# Design review: a minibinder for a clostridial zinc-ribbon protein

The target is a zinc-ribbon domain-containing protein from Clostridia.

Target sequence: MEIFQKIGETAKGLSDKAKEVTKRSGEFLEATRLKFELSRLEKELENNFLSLGELVYRRYKGEEGLDGDIERLCESTRKIETDMLSIQEQINRLQPKPLVCPQCKIELPAGGKFCSYCGNQVASEKPAGES

Starting binder sequence: NSEELEEALDIVRNMEVDSEEDRELILEIIEFAGDGSLAKRMAEAIAEGKTGMDRAERAIAVYDEYIASQ

Folding the sequences together gives this model.
């Protein structure tokens, strides 16, 4: 698979370097835009759970007529969760997660199966099939 | 230059954000710029934005203009 073209000519590298920087920059900035959207959805999710808790507690205390509002808020919450999963998958495609030692919490070099700091074996996480 | 990069970082450190996660994302954008003049232009555009999405789009626009001028 030819996924990366690397031009070895240093004398003409300015234009080619600019193209390479622009491509990687586009993926970084797009992933960052998606992370902002994810952050917004996380805040909306928290607000929905807070509102659900208030509605359920009011119902517990005897207030009637709240079941419809609770159901609609649950439906909204489920949609938010679905959207968040979709956005996370898009982020993962643009920025594959680096390996992190579960014991040391340090980032590991690509391809490492053991933490160079503590020697702990680190399971590599396979992305889900995209077919 | 380094003075412009520090100005960019100060803008982001002092701006209002909806959460500290948003500030961290903005700082990543500024550090990504790699050039102090670009970083300052990005920070100024981000500070004019109202939401994280708006700010990200403003930063992208500044970056695109910068690359086109190179």
């Amino acid at each position: 698979m030819e996924i990366f073209q690397k031009i070895g000519e240093t004398a003409k590298g300015l234009s080619d370097k600019a193209k390479e920087v622009t491509k990687r920059s586009g993926e970084f900035l797009e992933a960052t835009r998606l992370k902002f959207e994810l952050s917004r959805l996380e805040k909306e999710l928290e607000n929905n759970f807070l509102s659900l808790g208030e509605l359920v507690y009011r119902r517990y205390k005897g207030e009637e007529g709240l079941d419809g509002d609770i159901e609609r808020l649950c439906e909204s919450t489920r949609k938010i969760e679905t959207d968040m999963l979709s956005i996370q998958e898009q982020i993962n495609r643009l920025q594959p997660k680096p390996l992190v030692c579960p014991q040391c919490k340090i980032e590991l070099p690509a391809g490492g199966k053991f933490c160079s700091y503590c020697g702990n074996q680190v399971a590599s996480e396979k992305p889900a099939g995209e077919s | 230059n380094s003075e412009e990069l520090e100005e960019a970082l100060d803008i982001v450190r002092n701006m209002e954000v909806d959460s500290e996660e948003d500030r961290e994302l903005i700082l990543e954008i500024i550090e990504f710029a790699g050039d102090g003049s670009l970083a300052k232009r990005m920070a100024e555009a981000i500070a004019e934005g109202k939401t994280g999405m708006d700010r990200a789009e403003r930063a992208i626009a500044v970056y695109d203009e910068y690359i086109a001028s190179q």

All structures and binding effects described here are predicted by computation, and none has been measured.

## Round 1: I29F

Binder I29, on helix 2, rests against target T32. With I29F, the design ranks about the same as the parent, which stays. The ring reaches target L29, T32 and F36, but the binder shifts, perhaps offsetting the added contact.

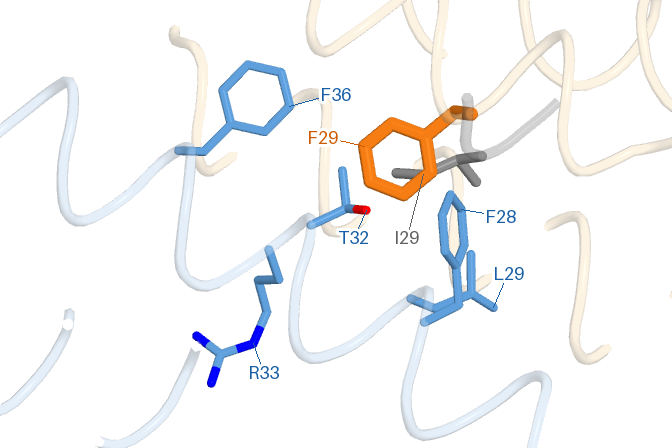
I29F beside target L29, T32 and F36, with the old side chain gray, the new one orange and target residues blue. Only one of the repeated predictions is pictured each time, with dashes for its possible hydrogen bonds; some don't hold up in repeat predictions, and the text doesn't count them.

## Round 2: I29L

I29L puts an isomer in place of the isoleucine touching target T32. It is predicted to improve binding and becomes the parent. Leucine still meets T32, while binder A56 loses target R33, so contacts do not explain the gain. Leucine's greater preference for helices may contribute.

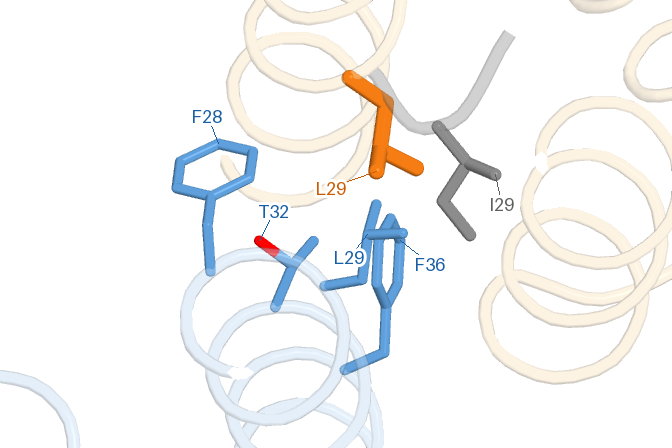
I29L with target F28, L29, T32 and F36.

## Round 3: D22S

Binder D22, on helix 2, lies against target F36 and hydrogen-bonds to S39. D22S ranks worse and is dropped. The model cannot place this variant reliably; serine may be too short to serve both partners.

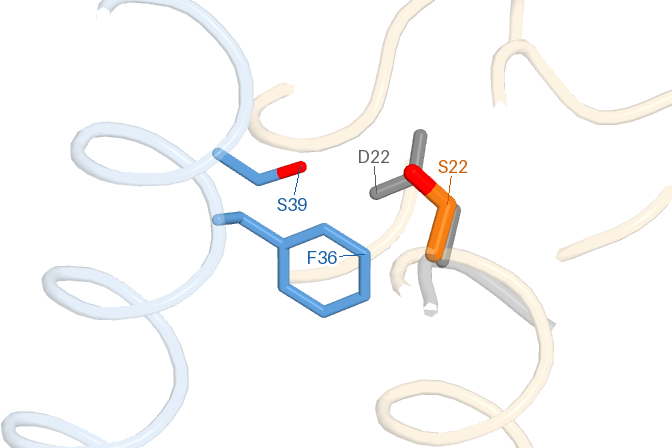
D22S near target F36 and S39.

## Round 4: L29N/G52I/A56T

Binder L29 touches target T32, while on helix 4, G52 grazes target F36 and A56 sits against it. L29N/G52I/A56T is far less likely to bind, by the model, and is discarded. No dependable arrangement emerges. Added polarity at a hydrophobic contact is a plausible cause, but the edits cannot be separated.

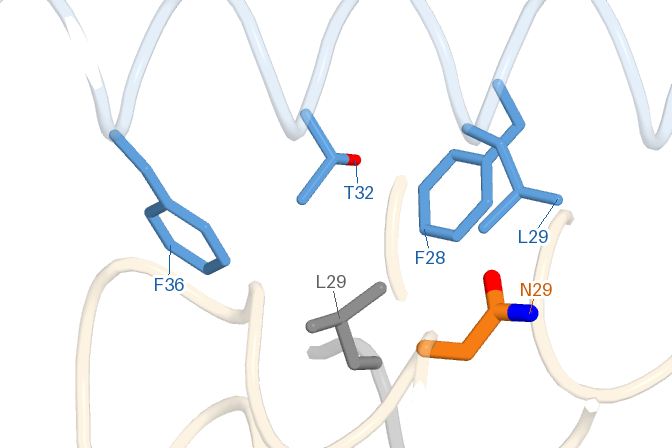
L29N among target F28, L29, T32 and F36.

## Round 5: Y63F

Binder Y63, on helix 4, hydrogen-bonds to target S25 and touches target L29. Y63F leaves predicted binding essentially unchanged and is not kept. Phenylalanine contacts both residues without a hydroxyl, suggesting that the hydrogen bond is dispensable.

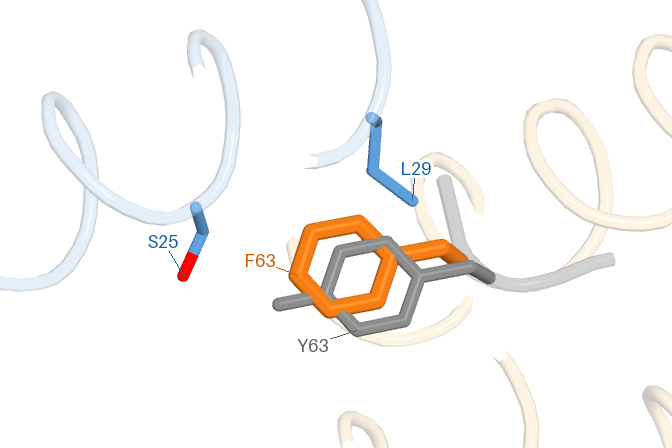
Y63F beside target S25 and L29.

## Round 6: F32V

Binder F32, on helix 2, covers target S25, F28 and L29. F32V is predicted to impair binding, so the parent stands. The variant's placement is uncertain, but a short, branched valine probably cannot span the patch that the ring covers.

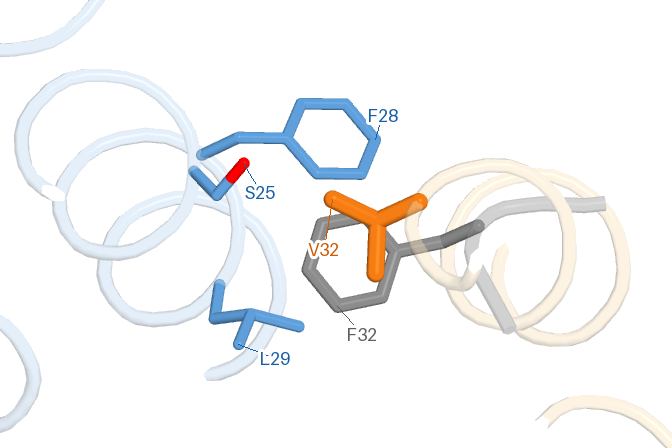
F32V with target S25, F28 and L29.

## Round 7: E28W/G52E/Y63R

Binder E28, on helix 2, brushes target F28 and K35; G52 grazes target F36; and Y63 meets target S25 and L29. E28W/G52E/Y63R ranks far worse and is dropped. The model finds no convincing complex. New charges beside hydrophobic target residues could be responsible, as could the bulky tryptophan.

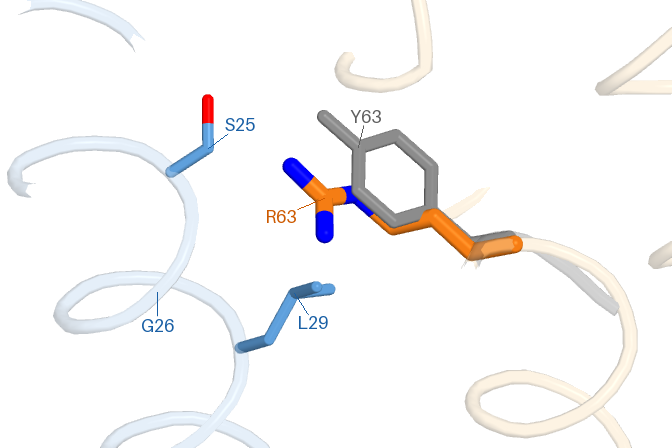
Y63R, laid onto the parent's pose, near target S25, G26 and L29.

## Round 8: E21R

Binder E21, on helix 2, holds a negative charge close to another on target E42. By the model, E21R is more likely to bind, and it is carried forward. Arginine only skims target S39, so the gain probably comes from relieving repulsion.

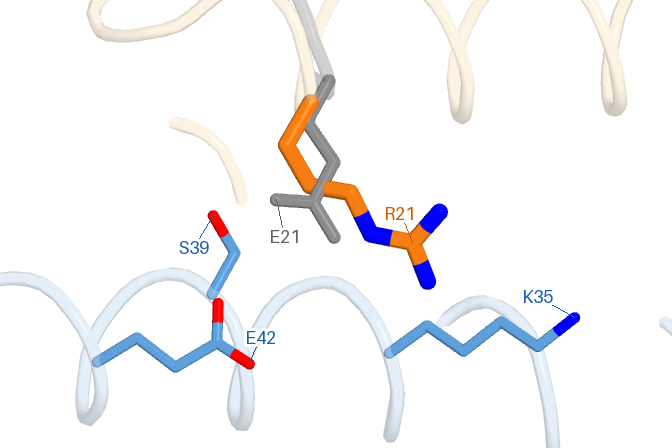
E21R with target K35, S39 and E42.

## Round 9: D22E/F32R/I60K

Binder D22 engages target F36 and S39, F32 covers target S25, F28 and L29, and I60, on helix 4, touches target L29 and R33. D22E/F32R/I60K is predicted to impair binding severely and is discarded. Its geometry is unreliable. Losing the F32 ring is a reasonable suspect after round 6, though no edit is isolated here.

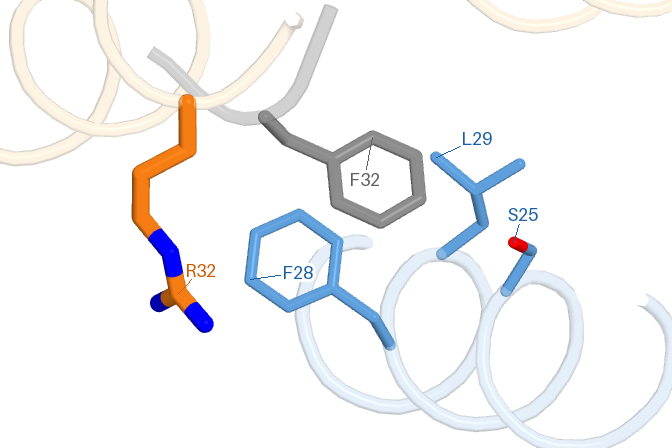
F32R, laid onto the parent's pose, beside target S25, F28 and L29.

## Round 10: A56F

Binder A56 offers only a methyl side chain to target F36. A56F ranks better and becomes the parent. The ring contacts target L29, T32, R33 and F36, apparently filling space that alanine leaves open. The gain comes despite a shift in pose and the loss of a salt bridge between binder E28 and target K35.

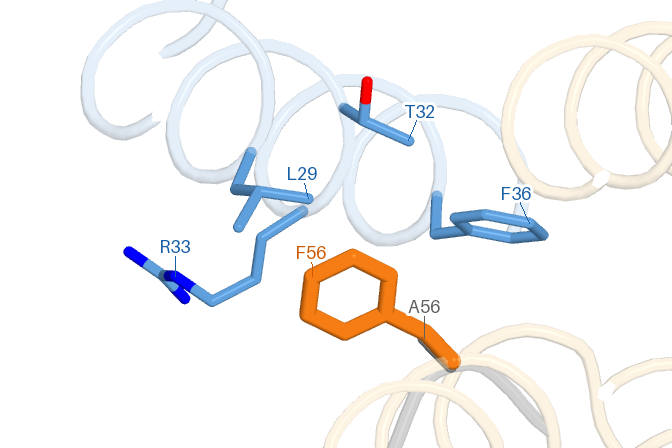
A56F among target L29, T32, R33 and F36, with the old binder laid onto the new pose.

## Round 11: M53H

Binder M53, on helix 4, lies along target R33 and E37. M53H makes no appreciable difference to the ranking, and methionine stays. The binder shifts and histidine finds no lasting partner, which suggests that the methionine contacts contribute little.

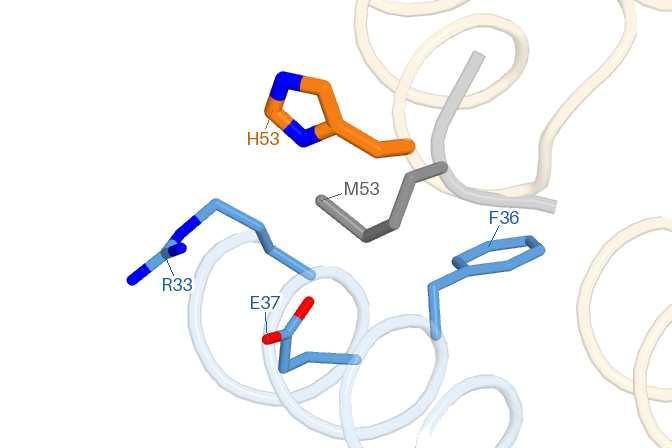
M53H near target R33, F36 and E37.

## Round 12: F32M

F32M substitutes a flexible chain for the binder ring that covers target S25, F28 and L29. The variant ranks far worse and is dropped. Methionine retains F28 and L29 but loses S25, and the binder moves. Binder I26 loses target F36 and M53 loses target E37, although E28 regains its salt bridge. Hydrophobicity alone seems insufficient: the flat ring may help seat the whole interface.

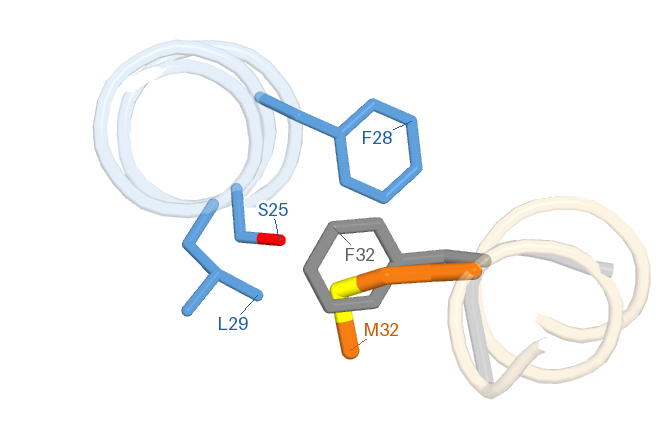
F32M beside target S25, F28 and L29, with the old binder laid onto the new pose.

## Round 13: E31D

Binder E31, on helix 2, has no consistent target partner. Predicted binding holds level with E31D, which is not adopted. Aspartate also lacks a partner. The salt bridge from binder E28 to target K35 returns, apparently to little effect.

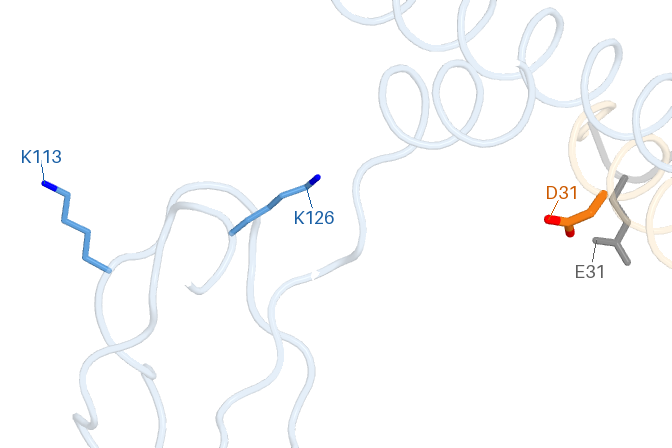
E31D with target K113 and K126.

## Round 14: E28F/E31D/M53H

Binder E28 grazes target F28, E31 makes no steady contact, and M53 meets target R33 and E37. The model rates E28F/E31D/M53H less likely to bind, so the parent remains. The new ring rests on target F28, while binder D31 and H53 lack stable partners. Since E31D and M53H are each neutral alone, the cost probably lies in E28F or in the combination.

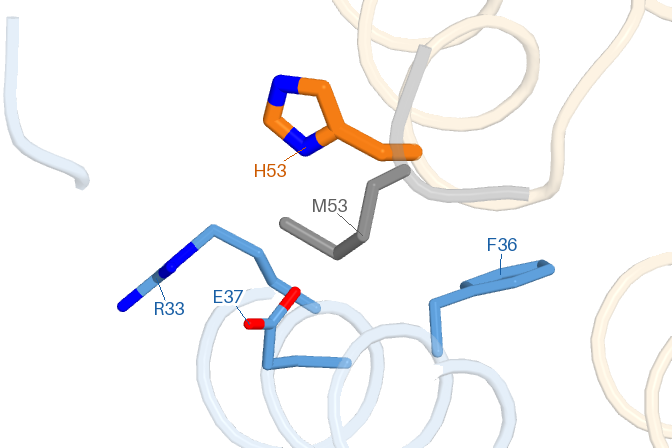
M53H beside target R33, F36 and E37.

## Round 15: R21F/I26L/I60K

In the current parent, binder R21 forms a salt bridge with target E42, I26 on helix 2 touches target F36, and I60 touches target L29. R21F/I26L/I60K is predicted to improve binding, and all three edits carry forward.

Binder F21 now lies against target K35 and S39, and L26 and K60 keep their predecessors' partners, while binder L29 loses target T32 and F36. The ring may outweigh the lost salt bridge, and lysine's hydrocarbon stem may stand in for isoleucine, but no single edit can take the credit.

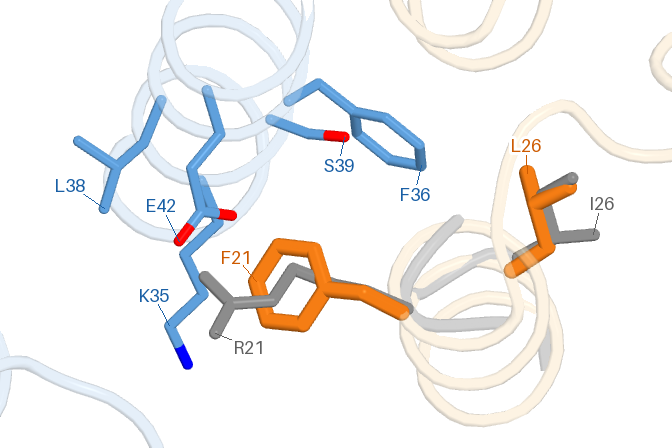
R21F and I26L with target K35, F36, L38, S39 and E42.

## Round 16: F56Y

Binder F56 nestles among target L29, T32, R33 and F36. F56Y ranks level with the parent and is not kept. Tyrosine preserves those contacts and hydrogen-bonds to the backbone of target L29, perhaps only repaying the cost of taking its hydroxyl out of water.

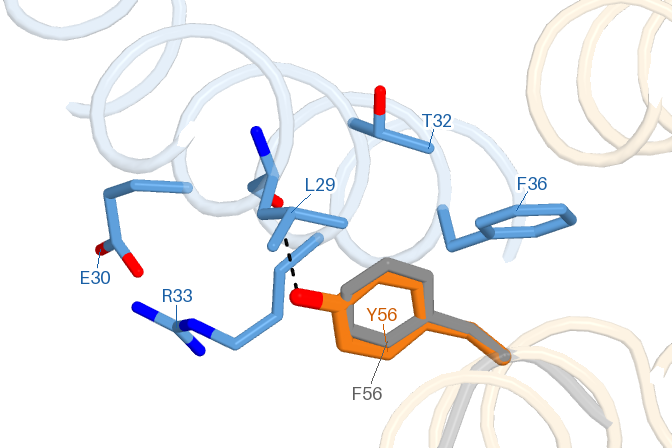
F56Y among target L29, T32, R33 and F36.

## Round 17: G52R

Binder G52 scarcely reaches target F36. G52R is about as likely to bind, by the model, so glycine stays. Arginine contacts target F36, S39 and R40 and hydrogen-bonds to S39, while binder M53 loses target R33. That loss, or the cost of ordering a long side chain, may cancel the benefit.

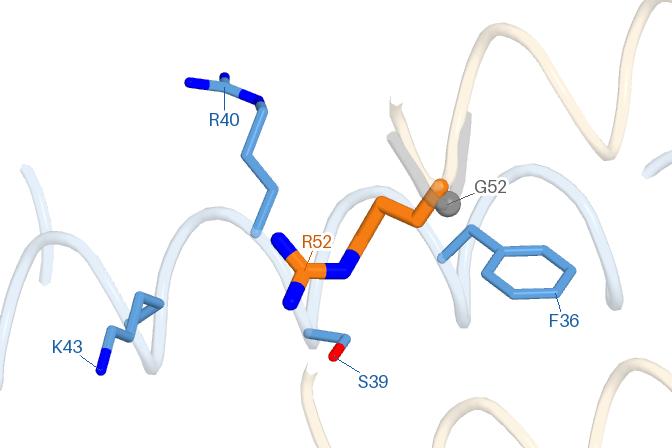
G52R near target F36, S39, R40 and K43.

## Round 18: D18E/D22N/E28A

Binder D18, in a loop, and D22 both form salt bridges with target K43. D22 also engages target F36 and S39, and binder E28 grazes target F28. D18E/D22N/E28A leaves the ranking about where it is, and the parent stays.

Both salt bridges disappear, with E18 losing steady contact, while A28 remains peripheral. N22 keeps the F36 contact and the S39 hydrogen bond. Together with round 3, this suggests that shape and hydrogen bonding matter more than charge at position 22.

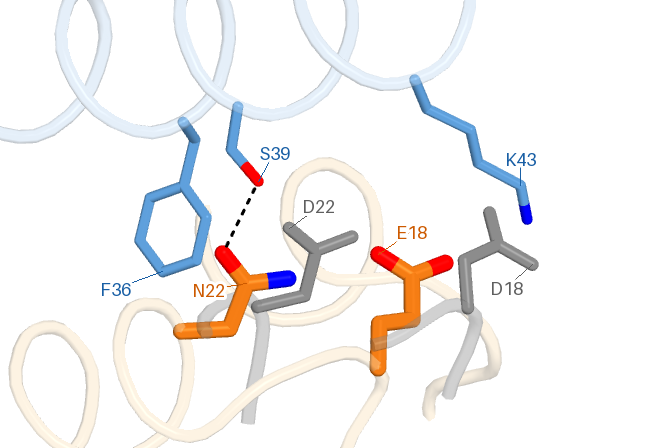
D22N and D18E with target F36, S39 and K43.

## Round 19: E28H

Binder E28 makes only glancing contact with target F28. E28H has no clear effect on predicted binding and is not adopted. Histidine's contact is just as slight, consistent with a position at the rim of the interface.

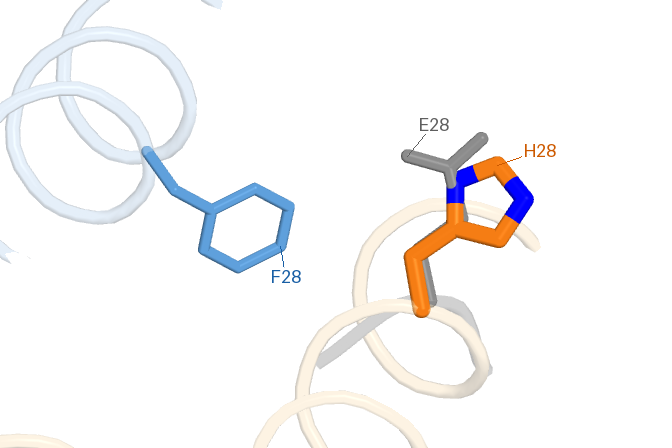
E28H beside target F28.

## The best design

The design from round 15 is the best overall and ranks far better than the start. It carries E21F/I26L/I29L/A56F/I60K, and its interface is predicted with confidence.

Final sequence: NSEELEEALDIVRNMEVDSEFDRELLLELIEFAGDGSLAKRMAEAIAEGKTGMDRFERAKAVYDEYIASQ

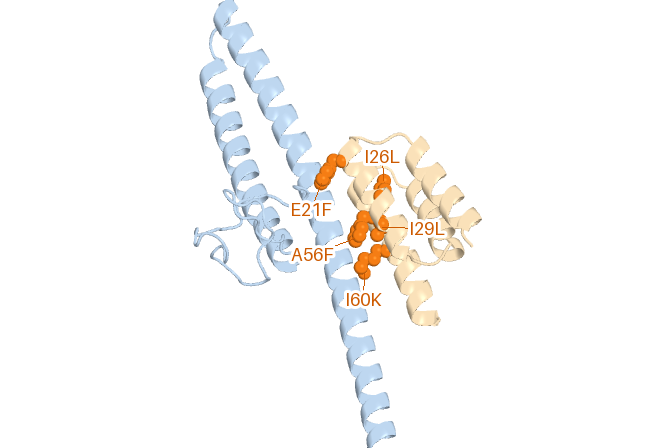
The final complex, with the target pale blue, the binder pale orange and side chains that differ from the start as orange spheres.

## What this target wants

The predictions favor a largely hydrophobic binder face, built from helices 2 and 4, against the helical target surface from S25 to K43. Aromatic rings at two binder positions have the clearest support: phenylalanine at 32, covering target S25, F28 and L29, and phenylalanine or tyrosine at 56, among target L29, T32, R33 and F36. Binder position 22 favors aspartate, or apparently asparagine, able to touch target F36 while hydrogen-bonding to S39.

Around these, the best design places binder L25 and L26 against target F36, F21 against target K35 and S39, and K60 and Y63 against target L29. L25 is untested, and F21, L26 and K60 are supported only as a group. Leucine is preferred at binder position 29, although it ends up without a steady target contact. Binder positions 31, 52, 53 and 63 tolerate the single edits tried, and added hydrogen bonds or salt bridges do not reliably improve the ranking.

The predictions argue against a negative charge at binder position 21, near target E42, and against shortening position 22 to serine or giving up the ring at 32. They also counsel caution in adding several polar or charged side chains at once around target L29 and F36.